Minibinder design against the Culicoides sonorensis protein CSON014215

The chemical problem at this site on the Culicoides sonorensis protein CSON014215 was to cover a mixed surface. A helical stretch and neighboring strands presented aliphatic and aromatic side chains among polar and charged ones, and a binder had to bury the former without stranding the latter away from water.

Target sequence, possibly one domain of the protein: MFLNKEARAEIVGPTVKYLTPGSTLKLICRVLQSTEKTAYIFWYHNNRMINYDMDRGINVSTEADFHNSELTILHANKEHSGNYTCVPQNSQPASTIVHIFKEVIFSESIQLLSKQVIAENVK

Starting design, a 63-residue helical minibinder: MSPARRRELKELMKRVIRDGLREGYSLEEAREIILQVVPAHPAEFREILEEALEEVRREVAAQ

Predicted complex (target, then binder):
């Protein structure tokens, strides 16, 4: 029998995620290298469990085999900024930081700059 | 990158920084956010950003 000591969560994408106000926040947690049954995947926002916060606009959809869980917040605002942690049963947790801009202008300027830097870097 | 393109990019970065300040971000906060979209390689992009930050810092200090 092979024992897997490296079971861990991974949140897809960068470790810091930036969003324009009103955007949809989507975080996907994958459970990697698990050899034990997983019976839950919990999500935390700044140390508050948010799995059951649908009345606050937070939707958590976890696959039946508990290898993937998706957190979705429509019309995200600055209150949704902060640390998001995915904690699967019997696995190392993963975290990401979400920053939702205070206003639209700075976030739009950042996006414009990103496009220009990419264009210069491709040349 | 050509000197003209370098200047254009720096002026865009300064505008972005000023937008952050206008919305209540500190200069340090704006710097950290902008670094997420400015690659570390080639180093020139981050060199330009540091120049832009210093120029805006001086503009604010002169007010």
């Amino acid at each position: 029998m092979f024992l897997n000591k490296e079971a861990r969560a991974e949140i897809v994408g960068p470790t810091v995620k930036y969003l324009t106000p009103g955007s949809t926040l989507k975080l996907i947690c994958r459970v990697l290298q698990s050899t034990e049954k997983t019976a839950y995947i919990f999500w935390y926002h700044n140390n508050r469990m948010i799995n059951y916060d649908m009345d606050r606009g937070i939707n958590v959809s976890t696959e039946a085999d508990f290898h993937n869980s998706e957190l979705t917040i429509l019309h995200a605002n600055k209150e949704h900024s902060g640390n998001y942690t995915c904690v699967p049963q019997n696995s190392q947790p993963a975290s990401t930081i979400v920053h939702i801009f205070k206003e639209v202008i700075f976030s739009e300027s950042i996006q414009l700059l990103s496009k220009q830097v990419i264009a210069e870097n491709v040349k | 990158m050509s000197p003209a393109r370098r200047r254009e990019l720096k002026e865009l970065m300064k505008r972005v920084i000023r937008d952050g300040l206008r919305e209540g971000y500190s200069l340090e906060e704006a710097r950290e956010i902008i670094l997420q979209v400015v690659p570390a390689h080639p180093a020139e992009f981050r060199e330009i950003l540091e120049e832009a930050l210093e120029e805006v810092r001086r503009e604010v200090a002169a007010q």

All structures and binding changes described here were computed, and none was measured in the lab. Each variant was compared with the parent, meaning the best design up to that point.

Introduced into the starting design, Val16Ile produced a predicted loss in binding. The binder's Val16, in the first helix, had nestled among target Phe106, Ser109, Ile110 and Leu113. The variant could not be placed reliably on the target, so it was unclear why one extra carbon mattered in this background.

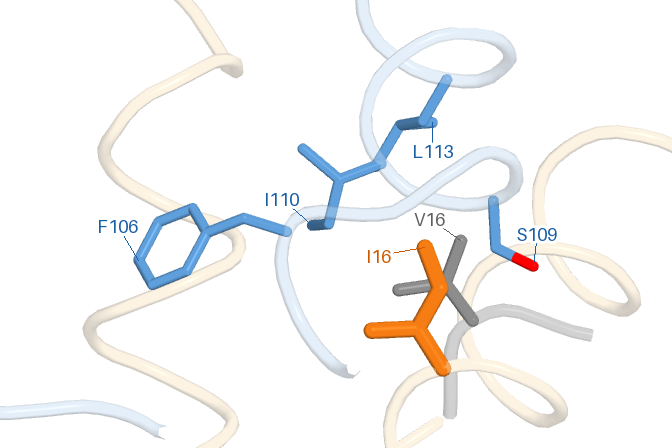
Val16Ile near target Phe106, Ser109, Ile110 and Leu113, with the old side chain gray, the new one orange and target residues blue. These views use one predicted model apiece and draw its polar contacts as dashes; the text counts only contacts that most of the models share.

The variant with Glu23Arg and Gln36Met was predicted to associate less readily than the parent, and its position was uncertain. The binder's Glu23 had hydrogen-bonded to the backbone of target Ile105 and Phe106, while its Gln36 lay against target Tyr18. Arginine cannot stand in for a carboxylate as an acceptor, which may have contributed.

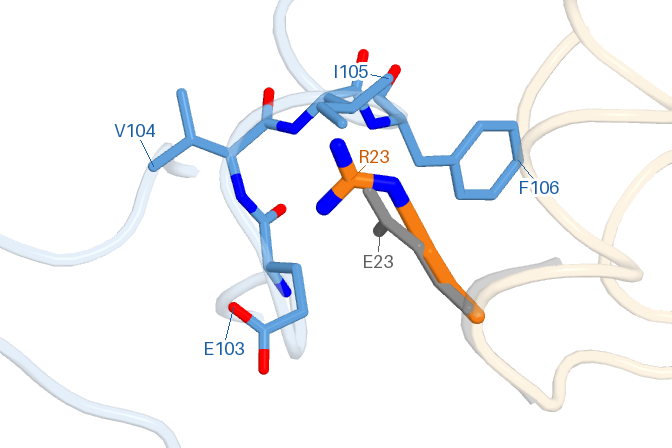
Glu23Arg, laid onto the parent's pose, near target Glu103, Ile105 and Phe106.

Modeling suggested that, with Tyr25Thr and Ile34Ala, the binder lost affinity. Its loop residue Tyr25 had rested on target His99, Lys102 and Phe106, and its Ile34 on target Ile110. No dependable complex emerged, but shrinking both side chains plausibly removed useful nonpolar surface.

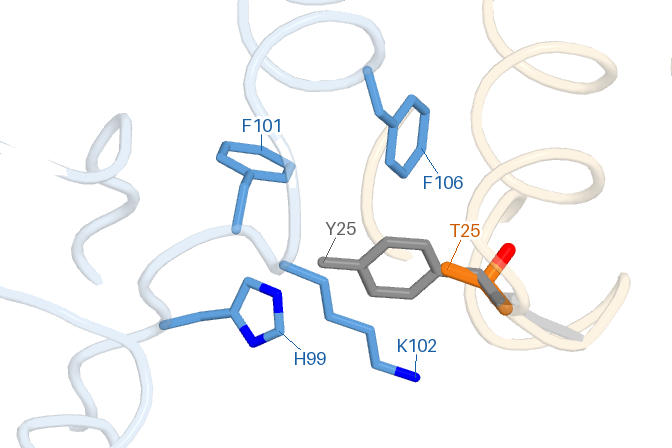
Tyr25Thr, laid onto the parent's pose, near target His99, Phe101, Lys102 and Phe106.

Set against the parent, Arg5Phe, Leu9Lys, Val16Glu and Glu32Leu together gave far worse predicted binding and no settled arrangement. The binder's Leu9 and Glu32 had only grazed the target, but its Arg5 had formed a salt bridge with target Glu120. Besides removing that pairing, the variant put a charge at the largely nonpolar site of binder position 16, a likely burden.

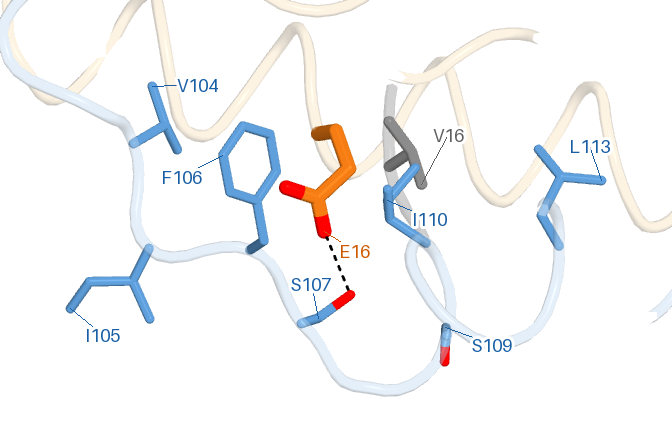
Val16Glu near target Phe106, Ser109, Ile110 and Leu113.

With Arg5Ser and Gln36Phe, the modeled interaction was essentially unaffected. The binder's Ser5 offered target Glu120 a hydrogen bond in place of the salt bridge, and its Phe36 reached target Leu19 as well as Tyr18. Either both replacements mattered little or they offset each other, and neither was kept.

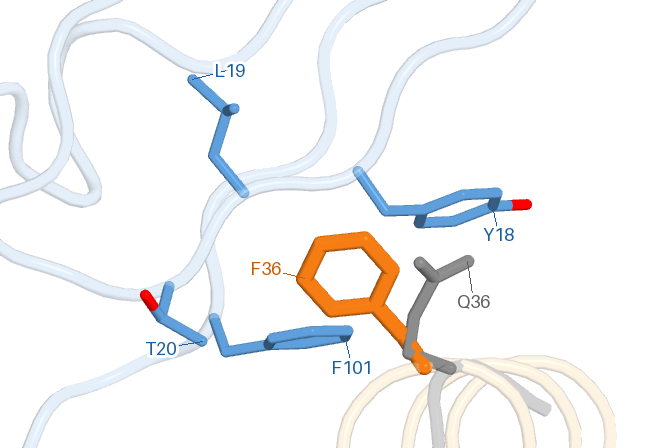
Gln36Phe near target Tyr18 and Leu19, with the parent laid onto the new pose.

Under Met13Val and Glu23Tyr, predicted affinity moved downward, and the binder found no reliable position. Its Met13 had touched target Leu113, which a shorter valine might not reach. Tyrosine might also have been a poor substitute for the glutamate that bonded to the target backbone.

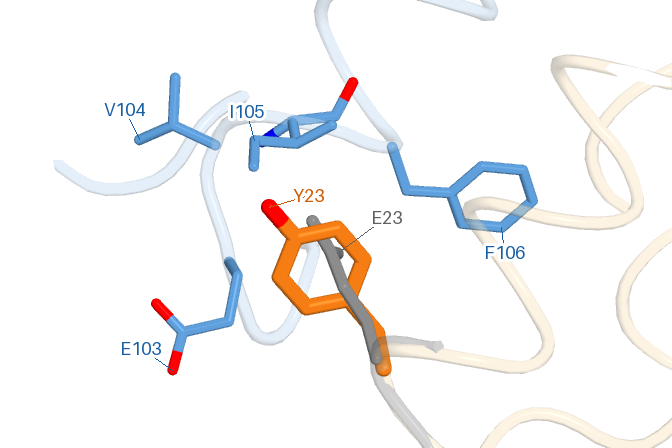
Glu23Tyr, laid onto the parent's pose, near target Glu103, Ile105 and Phe106.

Introduced together, Val16Ile, Glu32Lys and Val38Gln produced a computed loss in binding, again without a trustworthy structure. The binder's Glu32 and Val38 had only brushed target Tyr18 and Leu113, respectively. Because Val16Ile alone had already weakened this parent in the predictions, little could be learned about the other two.

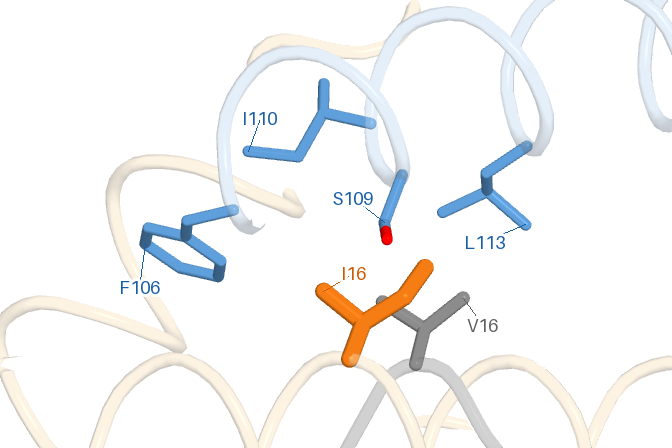
Val16Ile near target Phe106, Ser109, Ile110 and Leu113.

The variant with Asp19Phe, Val37Leu and Ala40Glu was predicted to associate more readily, and it became the parent. The binder's Phe19 gave up the aspartate's hydrogen bond to target Ser109 but laid a ring against target Ile105 and Phe106. In the second helix, binder Leu37 kept the valine's contact with target Ile110 and traded packing on Leu113 and Ser114 for Tyr18 and Phe101. The binder's Glu40 just reached the target. Better burial of the aromatic patch was a plausible cause, though no replacement could be credited alone.

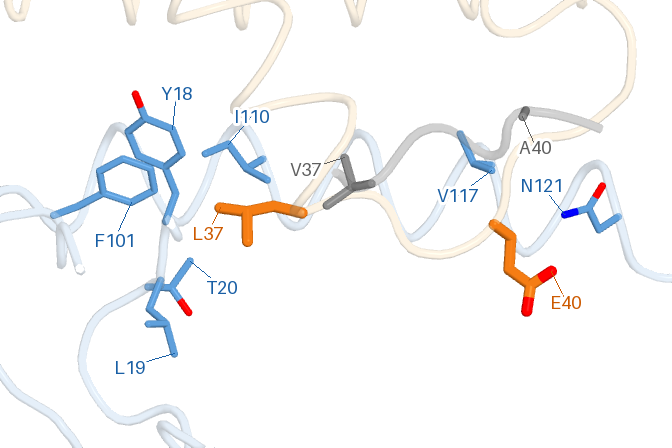
Val37Leu and Ala40Glu near target Tyr18, Phe101, Ile110, Val117 and Asn121, with the parent laid onto the new pose.

Modeling suggested that, with Glu8Tyr and Tyr25Phe, the binder gained a great deal of affinity, and both were carried forward. Its Tyr8 lay against target Gln116, which the glutamate had scarcely reached, and its Arg5 now hydrogen-bonded to that same residue. Without the hydroxyl, binder Phe25 lost the hydrogen bond to target His99 and sat among target Tyr18, Phe101 and Phe106. A wholly nonpolar ring may have suited that cluster better.

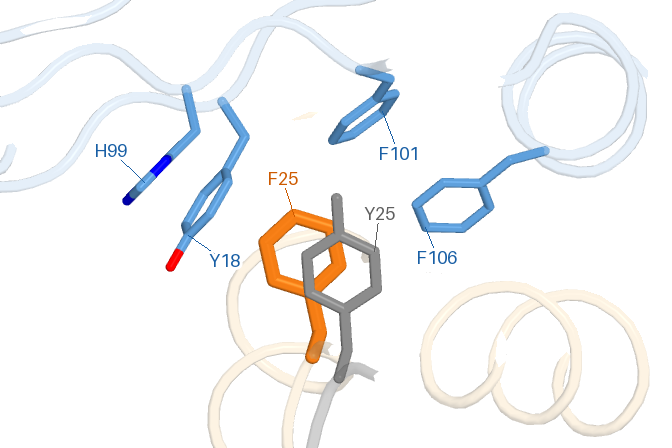
Tyr25Phe near target Tyr18, His99, Phe101 and Phe106.

Compared with this parent, Ile33Leu with Glu40Asp came out worse in predicted binding. The binder's Leu33 met target Tyr18, Phe101 and Phe106 just as isoleucine had. Its shorter Asp40 made a backbone hydrogen bond to target Asn121 in place of the glutamate's side-chain bond, and its Ile34 lost touch with target Leu113. These small shifts did not clearly explain the result.

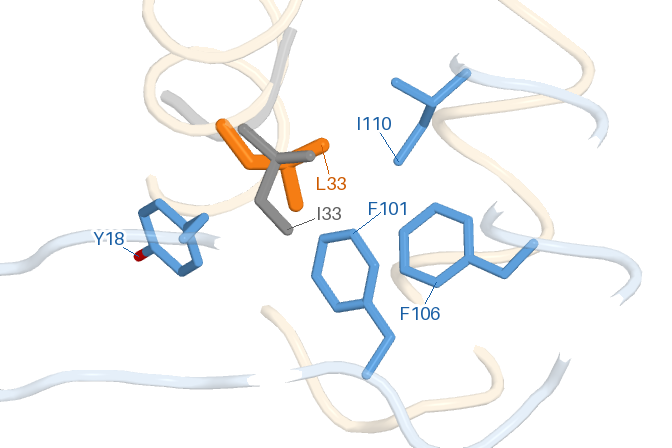
Ile33Leu near target Tyr18, Phe101, Phe106 and Ile110.

With Phe25Tyr and Gln36Asn, the modeled interaction suffered badly. The binder's restored Tyr25 lay against target His99 instead of Tyr18. Its Gln36 had been packing on target Tyr18 and hydrogen-bonding to the backbone of target Val16 and Tyr18, whereas asparagine, one carbon shorter, made no lasting contact. Both replacements thus seemed to loosen the hold on the target's strand.

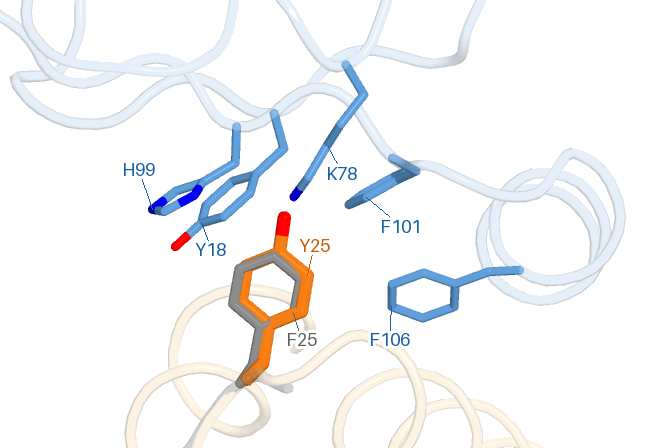
Phe25Tyr near target Tyr18, His99, Phe101 and Phe106.

Under Glu23Val, Leu37Gln and Pro39Asn, predicted affinity moved sharply downward. The binder's Val23 could not keep the glutamate's hydrogen bonds to the backbone of target Lys102 and Glu103. Its Gln37 bonded to the backbone of target Tyr18 but gave up leucine's packing on that residue and on target Phe101. Either change could have been costly, while binder position 39 had little contact to lose.

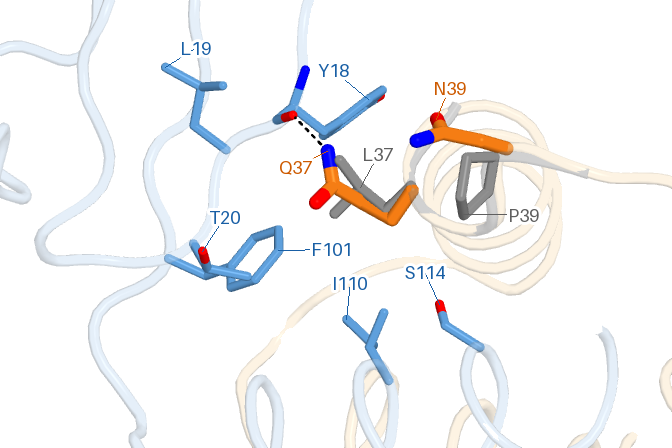
Leu37Gln and Pro39Asn near target Tyr18, Phe101, Ile110 and Ser114.

Introduced into the parent, Val16Phe, Phe25Val, Val38Ile and Phe45Trp produced a large predicted loss, with no credible placement. The binder's Val16, Val38 and Phe45 had all faced the target's helical stretch, from Ser109 to Val117. Enlarging them may have crowded it, while valine at binder position 25 took a ring out of the aromatic cluster.

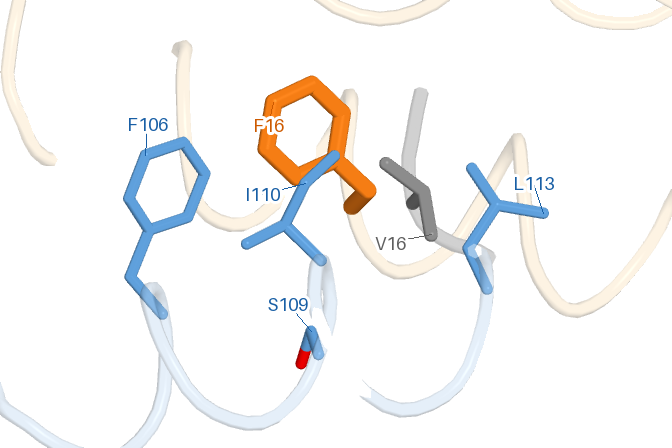
Val16Phe near target Phe106, Ser109, Ile110 and Leu113.

The His41Met variant was predicted to associate more readily and became the parent. The binder's loop residue His41 had made no persistent contact, whereas methionine lay against target Val117. Nearby, binder Phe45 gained contact with target Gln116 and Glu120, although the first helix lost some there. This gain belonged to a single replacement, probably because a flexible nonpolar chain helped cover the valine.

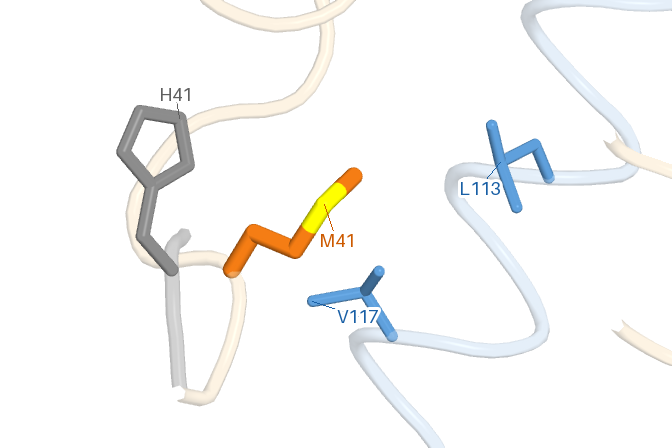
His41Met near target Leu113 and Val117.

Modeling suggested that, with Gly20Leu, Val38Phe and Glu40Asp, the binder lost affinity. Its Leu20 reached target Phe101, its Phe38 added target Ser114 to the valine's contacts with Leu113 and Val117, and its Asp40 kept the backbone bond to target Asn121. However, binder Leu12 and Phe19 slipped off target Leu113 and Ser109, respectively. The added bulk may have displaced the first helix.

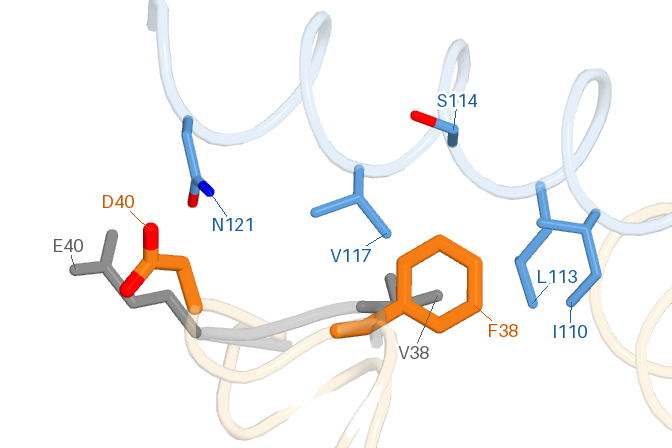
Val38Phe and Glu40Asp near target Leu113, Ser114, Val117 and Asn121.

Set against the parent, Leu9Ile, Val16Ile, Gly20Ile and Ala43Pro gave better predicted binding and were all retained. The binder's Ile20 packed against target Phe101 and Phe106, where glycine had offered almost nothing, and its Ile16 added target Ile110 to Ser109 and Leu113. Its Ile9 stayed on target Gln116, and its Pro43 stayed clear of the interface. Val16Ile had been unfavorable in the starting design, so either its surroundings now accommodated it or the other replacements outweighed its cost.

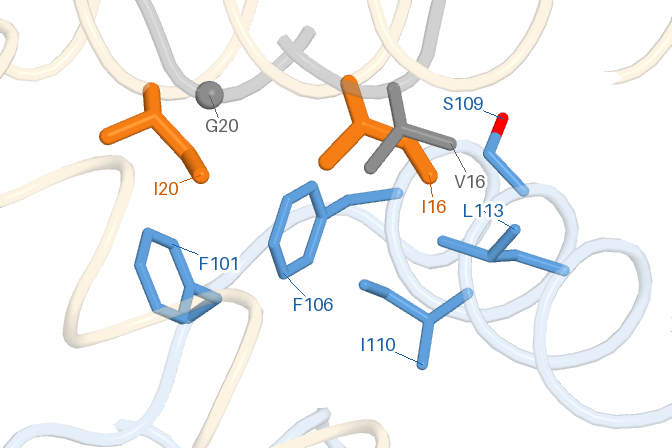
Val16Ile and Gly20Ile near target Phe101, Phe106, Ile110 and Leu113.

With Met1Leu, the modeled interaction was unaffected, and the parent stood. The binder's terminal methionine had no stable contact, and leucine only skimmed target Glu120, consistent with a peripheral position.

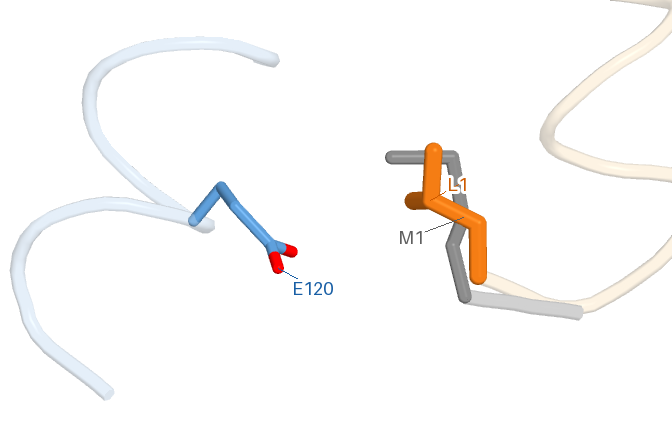
Met1Leu near target Glu120.

Under Pro42Gly, predicted affinity did not move appreciably, and the replacement was not kept. The binder's loop lost the proline's contacts with target Val117 and Glu120, but its Met41 regained contact with target Val117 and its Val38 met target Ser114, perhaps compensating.

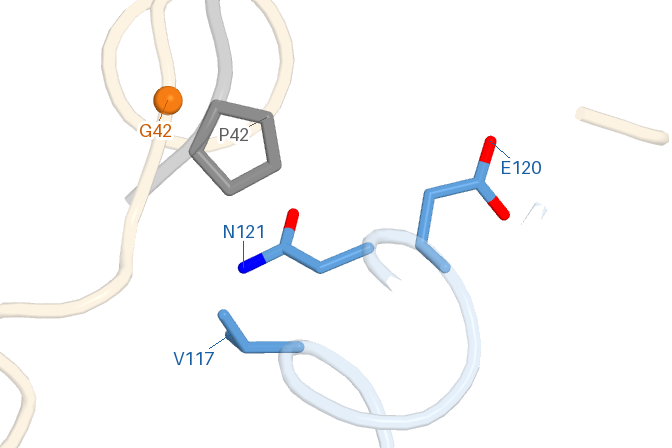
Pro42Gly near target Val117, Glu120 and Asn121.

Introduced together, Ile9Leu, Ile20Ser, Phe25Met and Leu37Arg produced no net change in predicted binding, and were not adopted. The binder's Leu9 stayed on target Gln116, while its Ser20 largely withdrew from target Phe101 and Phe106. Its Met25 still covered target His99 and Phe101, and its Arg37 still lay against target Tyr18 and Ile110, presumably through its hydrocarbon stem. A new salt bridge from binder Glu23 to target Lys78 may have offset the lost packing.

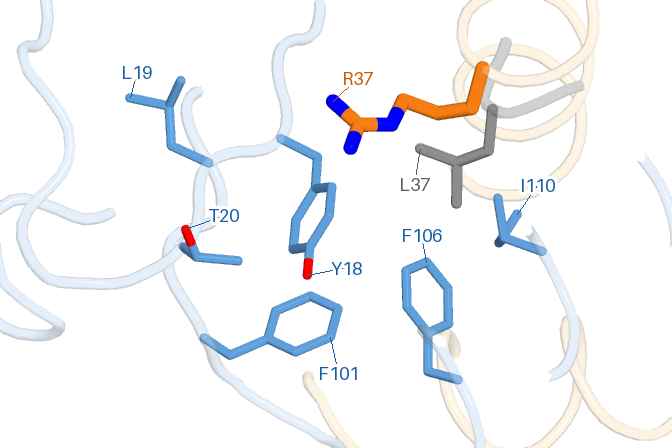
Leu37Arg near target Tyr18, Phe101, Phe106 and Ile110.

The best design overall carried Glu8Tyr, Leu9Ile, Val16Ile, Asp19Phe, Gly20Ile, Tyr25Phe, Val37Leu, Ala40Glu, His41Met and Ala43Pro. Its interface was modeled with confidence, and its predicted binding was far better than that of the starting design.

Final sequence: MSPARRRYIKELMKRIIRFILREGFSLEEAREIILQLVPEMPPEFREILEEALEEVRREVAAQ

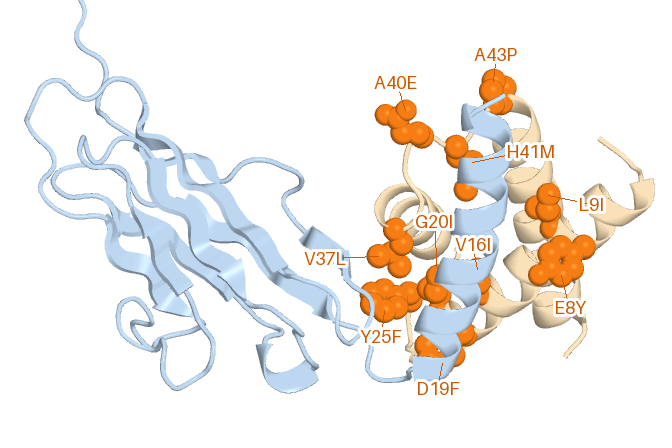
The whole final complex, with the target pale blue, the binder pale orange and side chains that differ from the start as orange spheres.

The predictions favored nonpolar cover for the target's aromatic cluster of Tyr18, Phe101 and Phe106, supplied by binder Phe19, Ile20, Phe25, Ile33 and Leu37. Long chains could substitute there, since methionine at 25 and arginine at 37 were tolerated in combination. Along the target's Ile110, Leu113 and Val117, they favored moderate aliphatic side chains at binder positions 12, 13, 16 and 38, with methionine at 41 the only gain traced to one replacement. Around this core, the preferred designs had binder Gln36 bonding to the strand backbone, Arg5 and Tyr8 engaging target Gln116, Arg5 also pairing with target Glu120, and glutamate at binder positions 23 and 40.

The predictions argued against a charge at binder position 16, rings at 16 or 38, small side chains at 25, replacing Glu23, and shortening Gln36 or Glu40. Those warnings came from combined replacements and so remained tentative, and Val16Ile showed that the same replacement could appear in both a predicted loss and a predicted gain, depending on the rest of the binder.